Side-chain changes in a minibinder against a cyclic diguanosine monophosphate-binding protein

Our target was the cyclic diguanosine monophosphate-binding protein from Gammaproteobacteria: MSEHRHFTRIEFDADTRISQGEDVWSVELIDISLNGVLFKQPENWLINPGKALFVNIHLSDQNIIKMECQLVHTTEEEVGCQCKHIDLDSITLLKRLVELNVGSEEMLERELSALIQ

We began with this minibinder: PSFIERWEELLKFLGEKGEWLQKLGQLIYVYGTEEEAEEVIETLMGNNMSNEEMKNYMSKVLREIAAAQ

Here is the predicted structure of the unmutated complex.
Amino acid sequence: MSEHRHFTRIEFDADTRISQGEDVWSVELIDISLNGVLFKQPENWLINPGKALFVNIHLSDQNIIKMECQLVHTTEEEVGCQCKHIDLDSITLLKRLVELNVGSEEMLERELSALIQ
Amino acid sequence: PSFIERWEELLKFLGEKGEWLQKLGQLIYVYGTEEEAEEVIETLMGNNMSNEEMKNYMSKVLREIAAAQ
């Protein structure tokens, strides 16, 4: 084995909903980590960039990863948000996703670099 | 207390010391095995460690976790 078996991202097809106040959008999730989320910009994306975005990722009816995030950047195609709060139940679900996917070493190294450096 | 309850207490303790220390703890919880995580709880809660000592310890643990792949 001469190359890394890990990928820089975890990709999955889970029903992902973003809310701000009374507004809710269903989005296509691109990436998730403890540092935040990246998703494709949905249609009719009208948000207050200074207010919190609540991210709910439905792994099942009973298993929902919940994050309170703030907007970091927006392009025509992508929205990036930084995680400001995540409870341990959601972190435990994220741990299970990481355990099921290849590429966790690269994800860990990236998260470490953002914190330590 | 259960494993999850002990981790909840640890993350609260680390958060009182600094957001950065709490983030390191969260990473250990997500990427480490239960055995590695249990050892971290015992070390951090069982010793009188400064913030710098905790940072260095947890950083070392995370590098070992990454290297074990």

Nothing here was measured: the structures were predicted, and every judgement about binding was inferred from them.

The first step was W20K, in the binder's second helix, and the prediction stayed about level. Trp20 had rested against the target's Leu115 and Ile116, whereas lysine made a hydrogen bond to the Leu115 backbone. Apparently the large ring was dispensable. The starting design remained the parent sequence, the best so far, on which the next mutation was made.

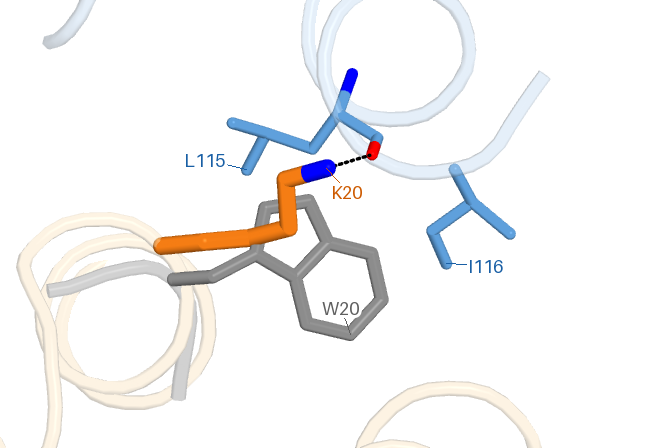
W20K beside target Leu115 and Ile116, with the old side chain gray, the new one orange and target residues blue. Each close-up shows one of several predicted models, with close polar atoms joined by dashes; the text counts only contacts that most of the models share.

With Y29T+L62I, the modelled interface deteriorated sharply. Binder Tyr29 had lain across the target's Leu88, Ile91, Thr92 and Lys95, hydrogen bonding to Thr92, while binder Leu62 touched target Leu112. The variant could not be placed reliably. Threonine was probably too short to cover the tyrosine's patch, though either mutation could have been responsible.

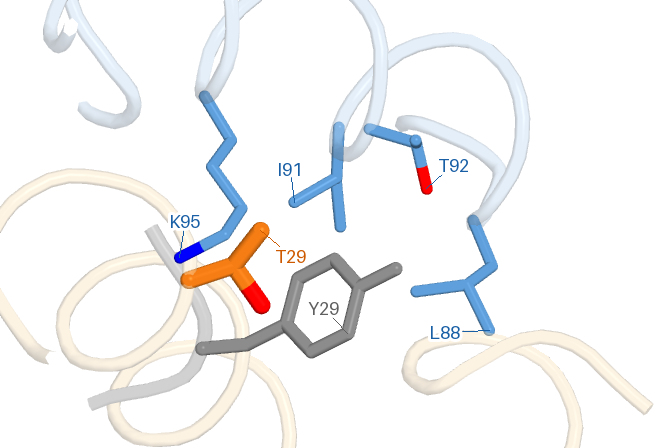
Y29T, overlaid on the parent's pose, with target Leu88, Ile91, Thr92 and Lys95.

E8M+Y29F also came out far behind, with no dependable binding position. Phenylalanine kept the ring but lacked the hydroxyl that could bond to target Thr92. It is tempting to blame that oxygen, but remember that binder Glu8, which had touched target Leu88, changed too.

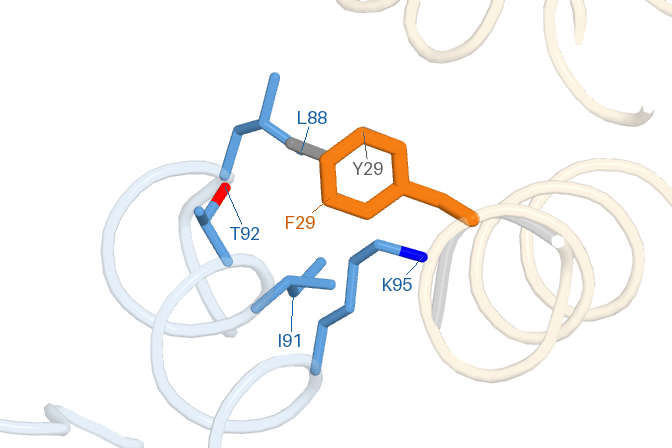
Y29F, overlaid on the parent's pose, with target Leu88, Ile91, Thr92 and Lys95.

Next came I4Y, in the first helix, and the modelled interface improved. Isoleucine had touched only target Leu88. Tyrosine kept that contact and hydrogen bonded to the side chain and backbone of neighbouring Asp89, although binder Glu8 lost touch with Leu88. Reaching Asp89 plausibly explained the gain, and this variant became the parent sequence.

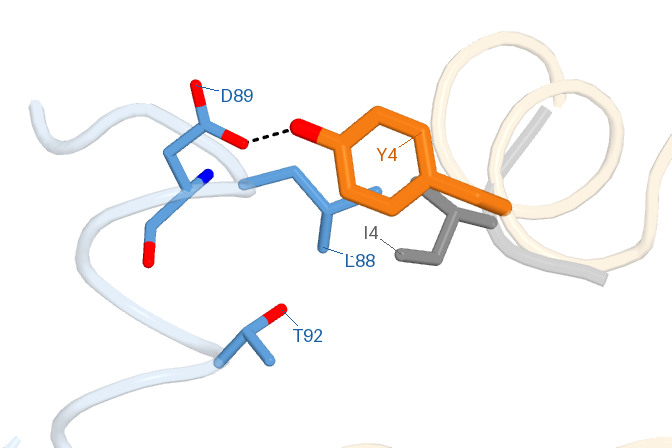
I4Y with target Leu88, Asp89 and Thr92.

K23V+Q69Y gave a much poorer predicted binder. In the parent, binder Lys23 lay against target Leu115 and bonded to the Cys83 backbone, while Gln69, at the binder's tail, bonded to target Ser104 and touched Glu105. Both flexible polar side chains were replaced at once, and without a trustworthy model of the complex we cannot divide the blame.

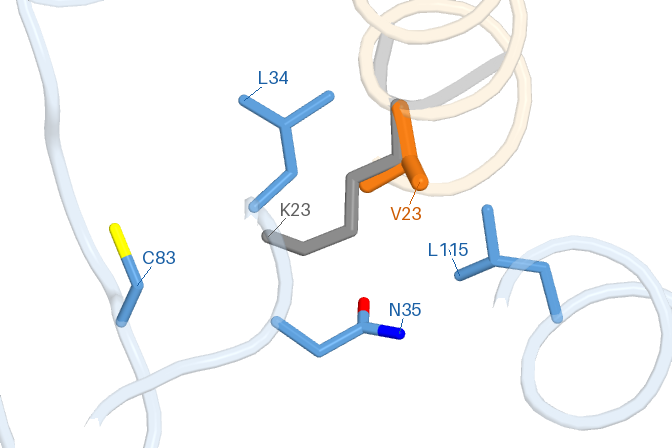
K23V, overlaid on the parent's pose, with target Leu34, Asn35, Cys83 and Leu115.

S59D, in the fourth helix, fell far behind in the prediction. Serine had only grazed target Ile116, yet with aspartate the binder found no convincing placement. The likely cost was putting a charge, which prefers water, beside a hydrophobic surface.

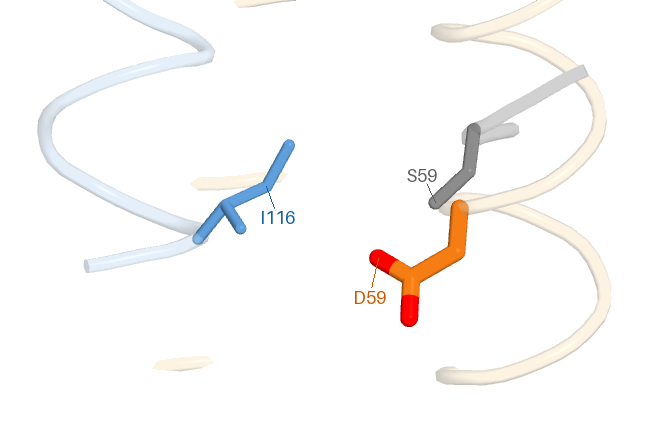
S59D with target Ile116.

The step W20K+V30L came out ahead and was carried forward. Lys20 merely brushed target Leu115, giving up the tryptophan's hold there and on Ile116. Leu30, in the second helix, kept valine's contacts with target Leu34 and Lys95 and exchanged Val98 for Ile91 and Leu94. Binder Glu8 also returned to target Leu88. Since W20K alone had made little difference earlier, the gain probably came from leucine's fit in this hydrophobic patch.

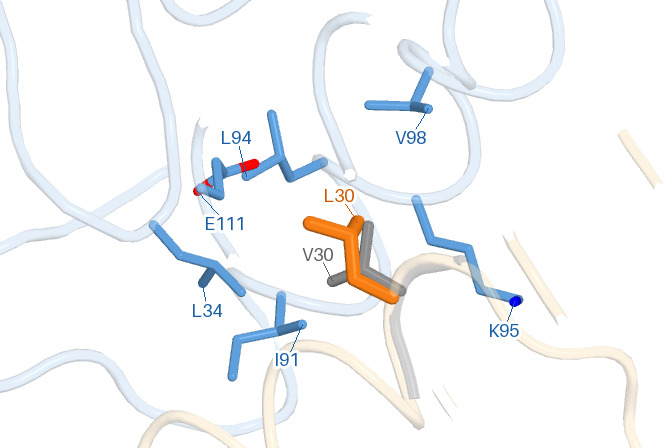
V30L with target Leu34, Ile91, Leu94, Lys95, Val98 and Glu111.

Under Y4I+K23A, the modelled interface deteriorated badly. Ile4 still touched target Leu88, and Ala23 still touched target Leu115, but the hydrogen bonds to the target's Asp89 and Cys83 were gone. Undoing the helpful tyrosine presumably cost something, and shortening the lysine may have added to it.

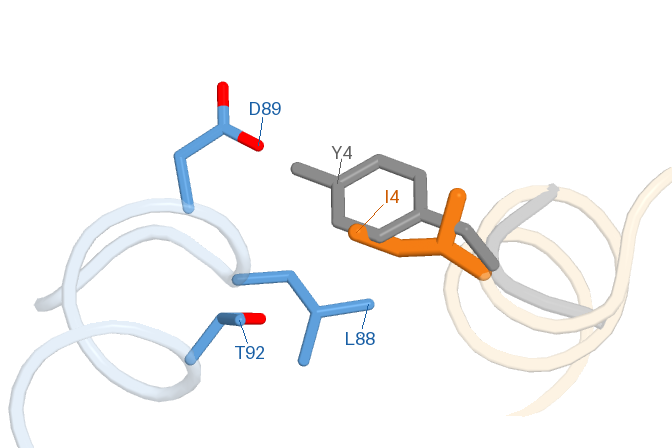
Y4I with target Leu88, Asp89 and Thr92.

L30F+A66E was a poorer predicted binder than the parent sequence. Phe30 added target Val98 to its contacts but lost the backbone hydrogen bond to Lys95. Nearby, binder Gln26 and Leu27 came off target Leu34, and binder Tyr31 traded target Val98 for a bond to the Leu108 backbone, as though the ring had crowded its neighbours. Meanwhile, Glu66 put a negative charge near target Glu109. Either bulk or repulsion could have hurt.

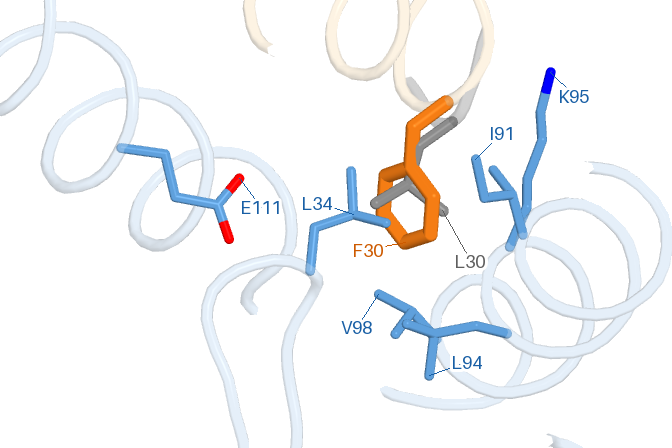
L30F with target Leu34, Ile91, Leu94, Lys95, Val98 and Glu111.

Then L30I+V61A came out behind in the prediction. Ile30 retained all of leucine's partners and added target Val98, and binder position 61 had no lasting contact with the target before or after. So the contacts did not explain the result. Isoleucine's branching near the backbone may have fitted less well, or alanine may have loosened the binder's own fold.

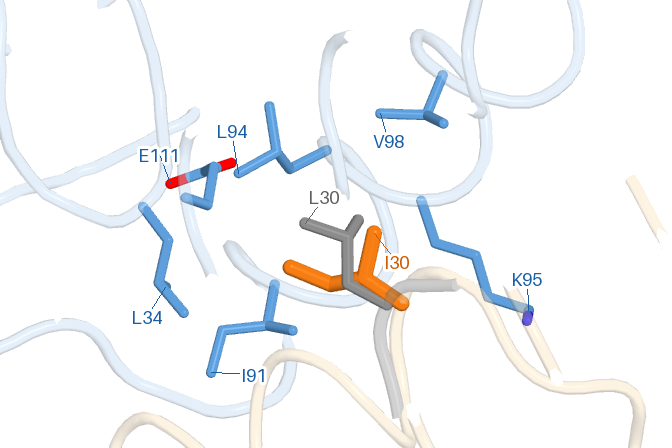
L30I with target Leu34, Ile91, Leu94, Lys95, Val98 and Glu111.

W7F, back in the first helix, made a better predicted binder and gave us a new parent sequence. Tryptophan had scarcely reached target Leu88, while phenylalanine settled against it. The smaller ring seems to have been easier to seat there.

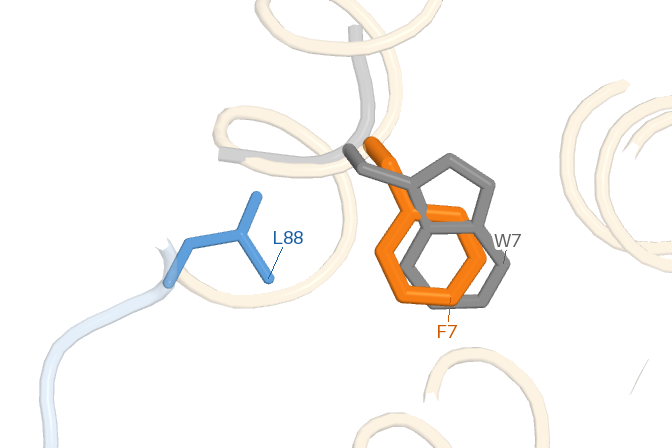
W7F with target Leu88.

With K20M+S59V the modelled interface improved, and both mutations were kept. Glancing contacts became closer ones, Met20 against target Leu115 and Val59 against target Ile116, and binder Ala66 gained contact with target Glu109. Both mutations offered nonpolar side chains to a nonpolar surface, so either might have helped. Notice that binder Lys23 lost its bond to target Cys83, which suggests that this bond was not essential.

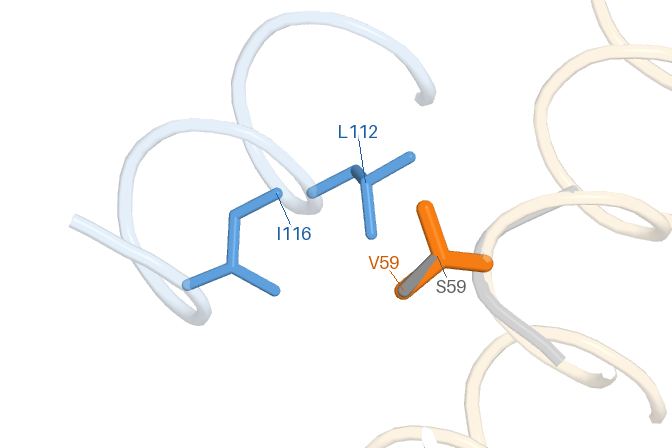
S59V with target Leu112 and Ile116.

Y31L+V59F left the design far behind in the prediction. Binder Tyr31 had covered the target's Val98, Met107 and Leu108, and binder Val59 had sat against target Ile116. Leucine may have covered too little, or phenylalanine may have needed too much room, but no reliable arrangement emerged to tell us.

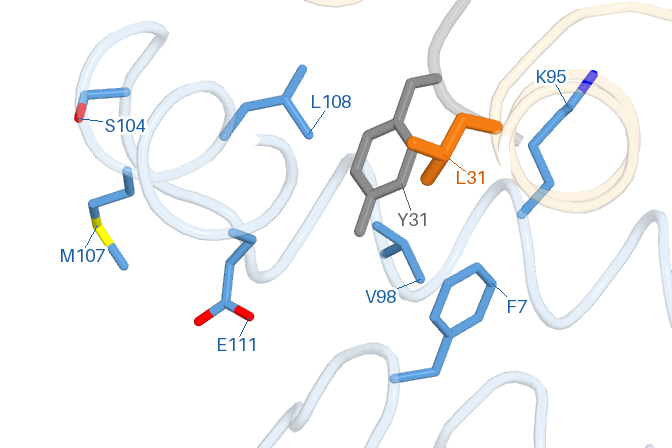
Y31L with nearby target residues, including Val98, Ser104, Met107, Leu108 and Glu111.

After Y4K, the modelled interface was about as good as before, so the parent sequence kept its tyrosine. Lysine still lay against target Leu88 and replaced the hydrogen bonds to Asp89 with a salt bridge. Binder Phe7 and Glu8 drew closer to Leu88, while binder Gln69 left target Glu105. Quite different chemistry appeared to serve equally well at this site.

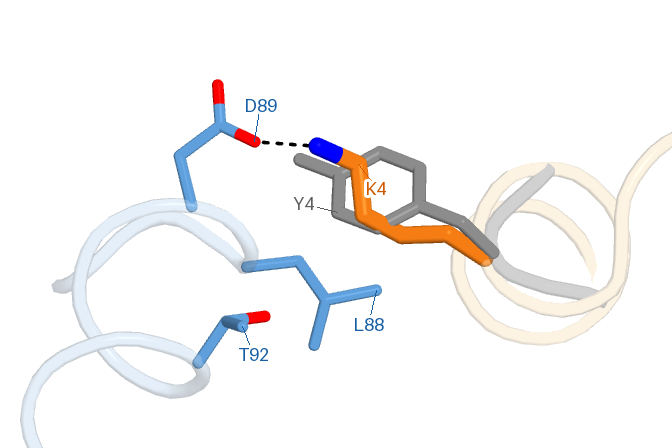
Y4K with target Leu88, Asp89 and Thr92.

K23W+V59M produced a far poorer predicted binder. Trp23 kept target Leu115 and added Leu34 and Glu111, and Met59 still touched target Ile116, so the contacts offered no clear explanation. Extra bulk at either position, or loss of the lysine's charge, may have been the trouble.

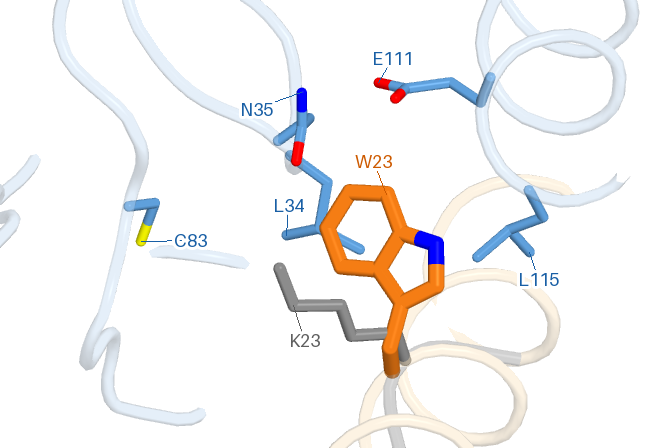
K23W with target Leu34, Asn35, Cys83, Glu111 and Leu115.

Y4F+Q69V roughly tied with the parent sequence in the prediction and was not kept. Phe4 lay against target Leu88 and Asp89 without hydrogen bonds, Val69 preserved the contact with target Glu105, and binder Phe7, Glu8 and Leu11 closed in on Leu88. Either the tyrosine's hydroxyl mattered little, or the other changes made up for it.

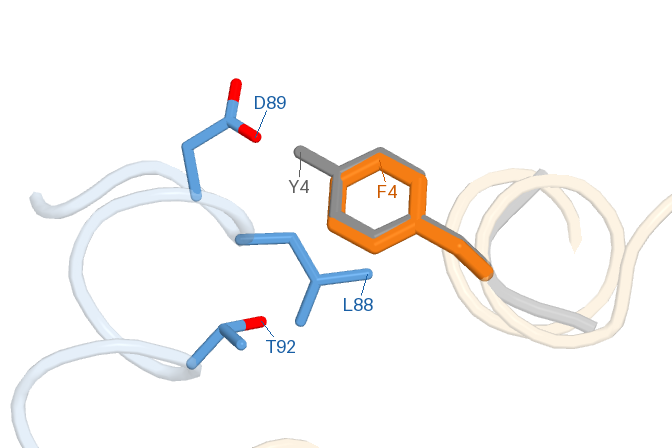
Y4F with target Leu88, Asp89 and Thr92.

The best design overall therefore carried I4Y+W7F+W20M+V30L+S59V. It came out far ahead of the start, with a confidently predicted interface, and this was its sequence: PSFYERFEELLKFLGEKGEMLQKLGQLIYLYGTEEEAEEVIETLMGNNMSNEEMKNYMVKVLREIAAAQ

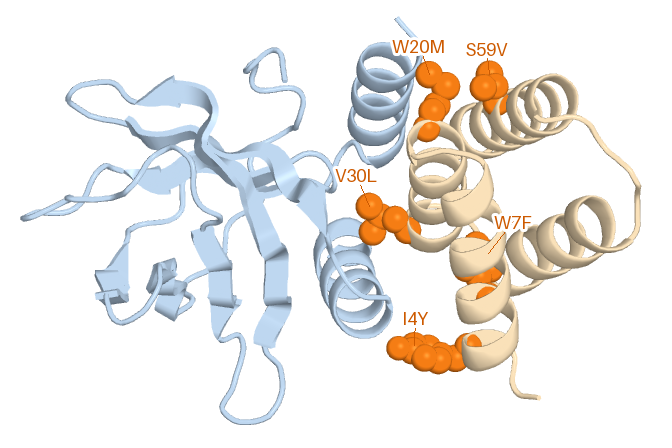
The whole final complex, with the target pale blue, the binder pale orange and side chains that differ from the start as orange spheres.

So what does this target want from a binder? The predictions favored a largely hydrophobic face centered on the binder's second helix. There, Tyr29 covered target Leu88 and Ile91 and bonded to Thr92, Leu30 fitted among target Leu34, Ile91 and Leu94, and Tyr31 covered target Val98, Met107 and Leu108. The binder's backbone around the end of that helix hydrogen bonded to target Lys95.

On one flank, they favored a side chain at binder position 4 long enough to reach target Asp89 as well as Leu88, whether aromatic or lysine, with phenylalanine rather than tryptophan at position 7. On the other, they favored moderately sized nonpolar residues, Met20 and Val59 as a pair, against target Leu115 and Ile116, while binder Leu62, Ile65 and Ala66 covered target Leu108.

The clearest thing to avoid was aspartate at binder position 59. The other warnings came from paired mutations and are less certain: replacing the binder's Lys23, Tyr29 or Tyr31, exchanging its Leu30 for isoleucine or phenylalanine, enlarging its Val59, or placing an acid near target Glu109. Throughout, the predictions seemed to favor suitable shape and chemistry over simply touching more of the target.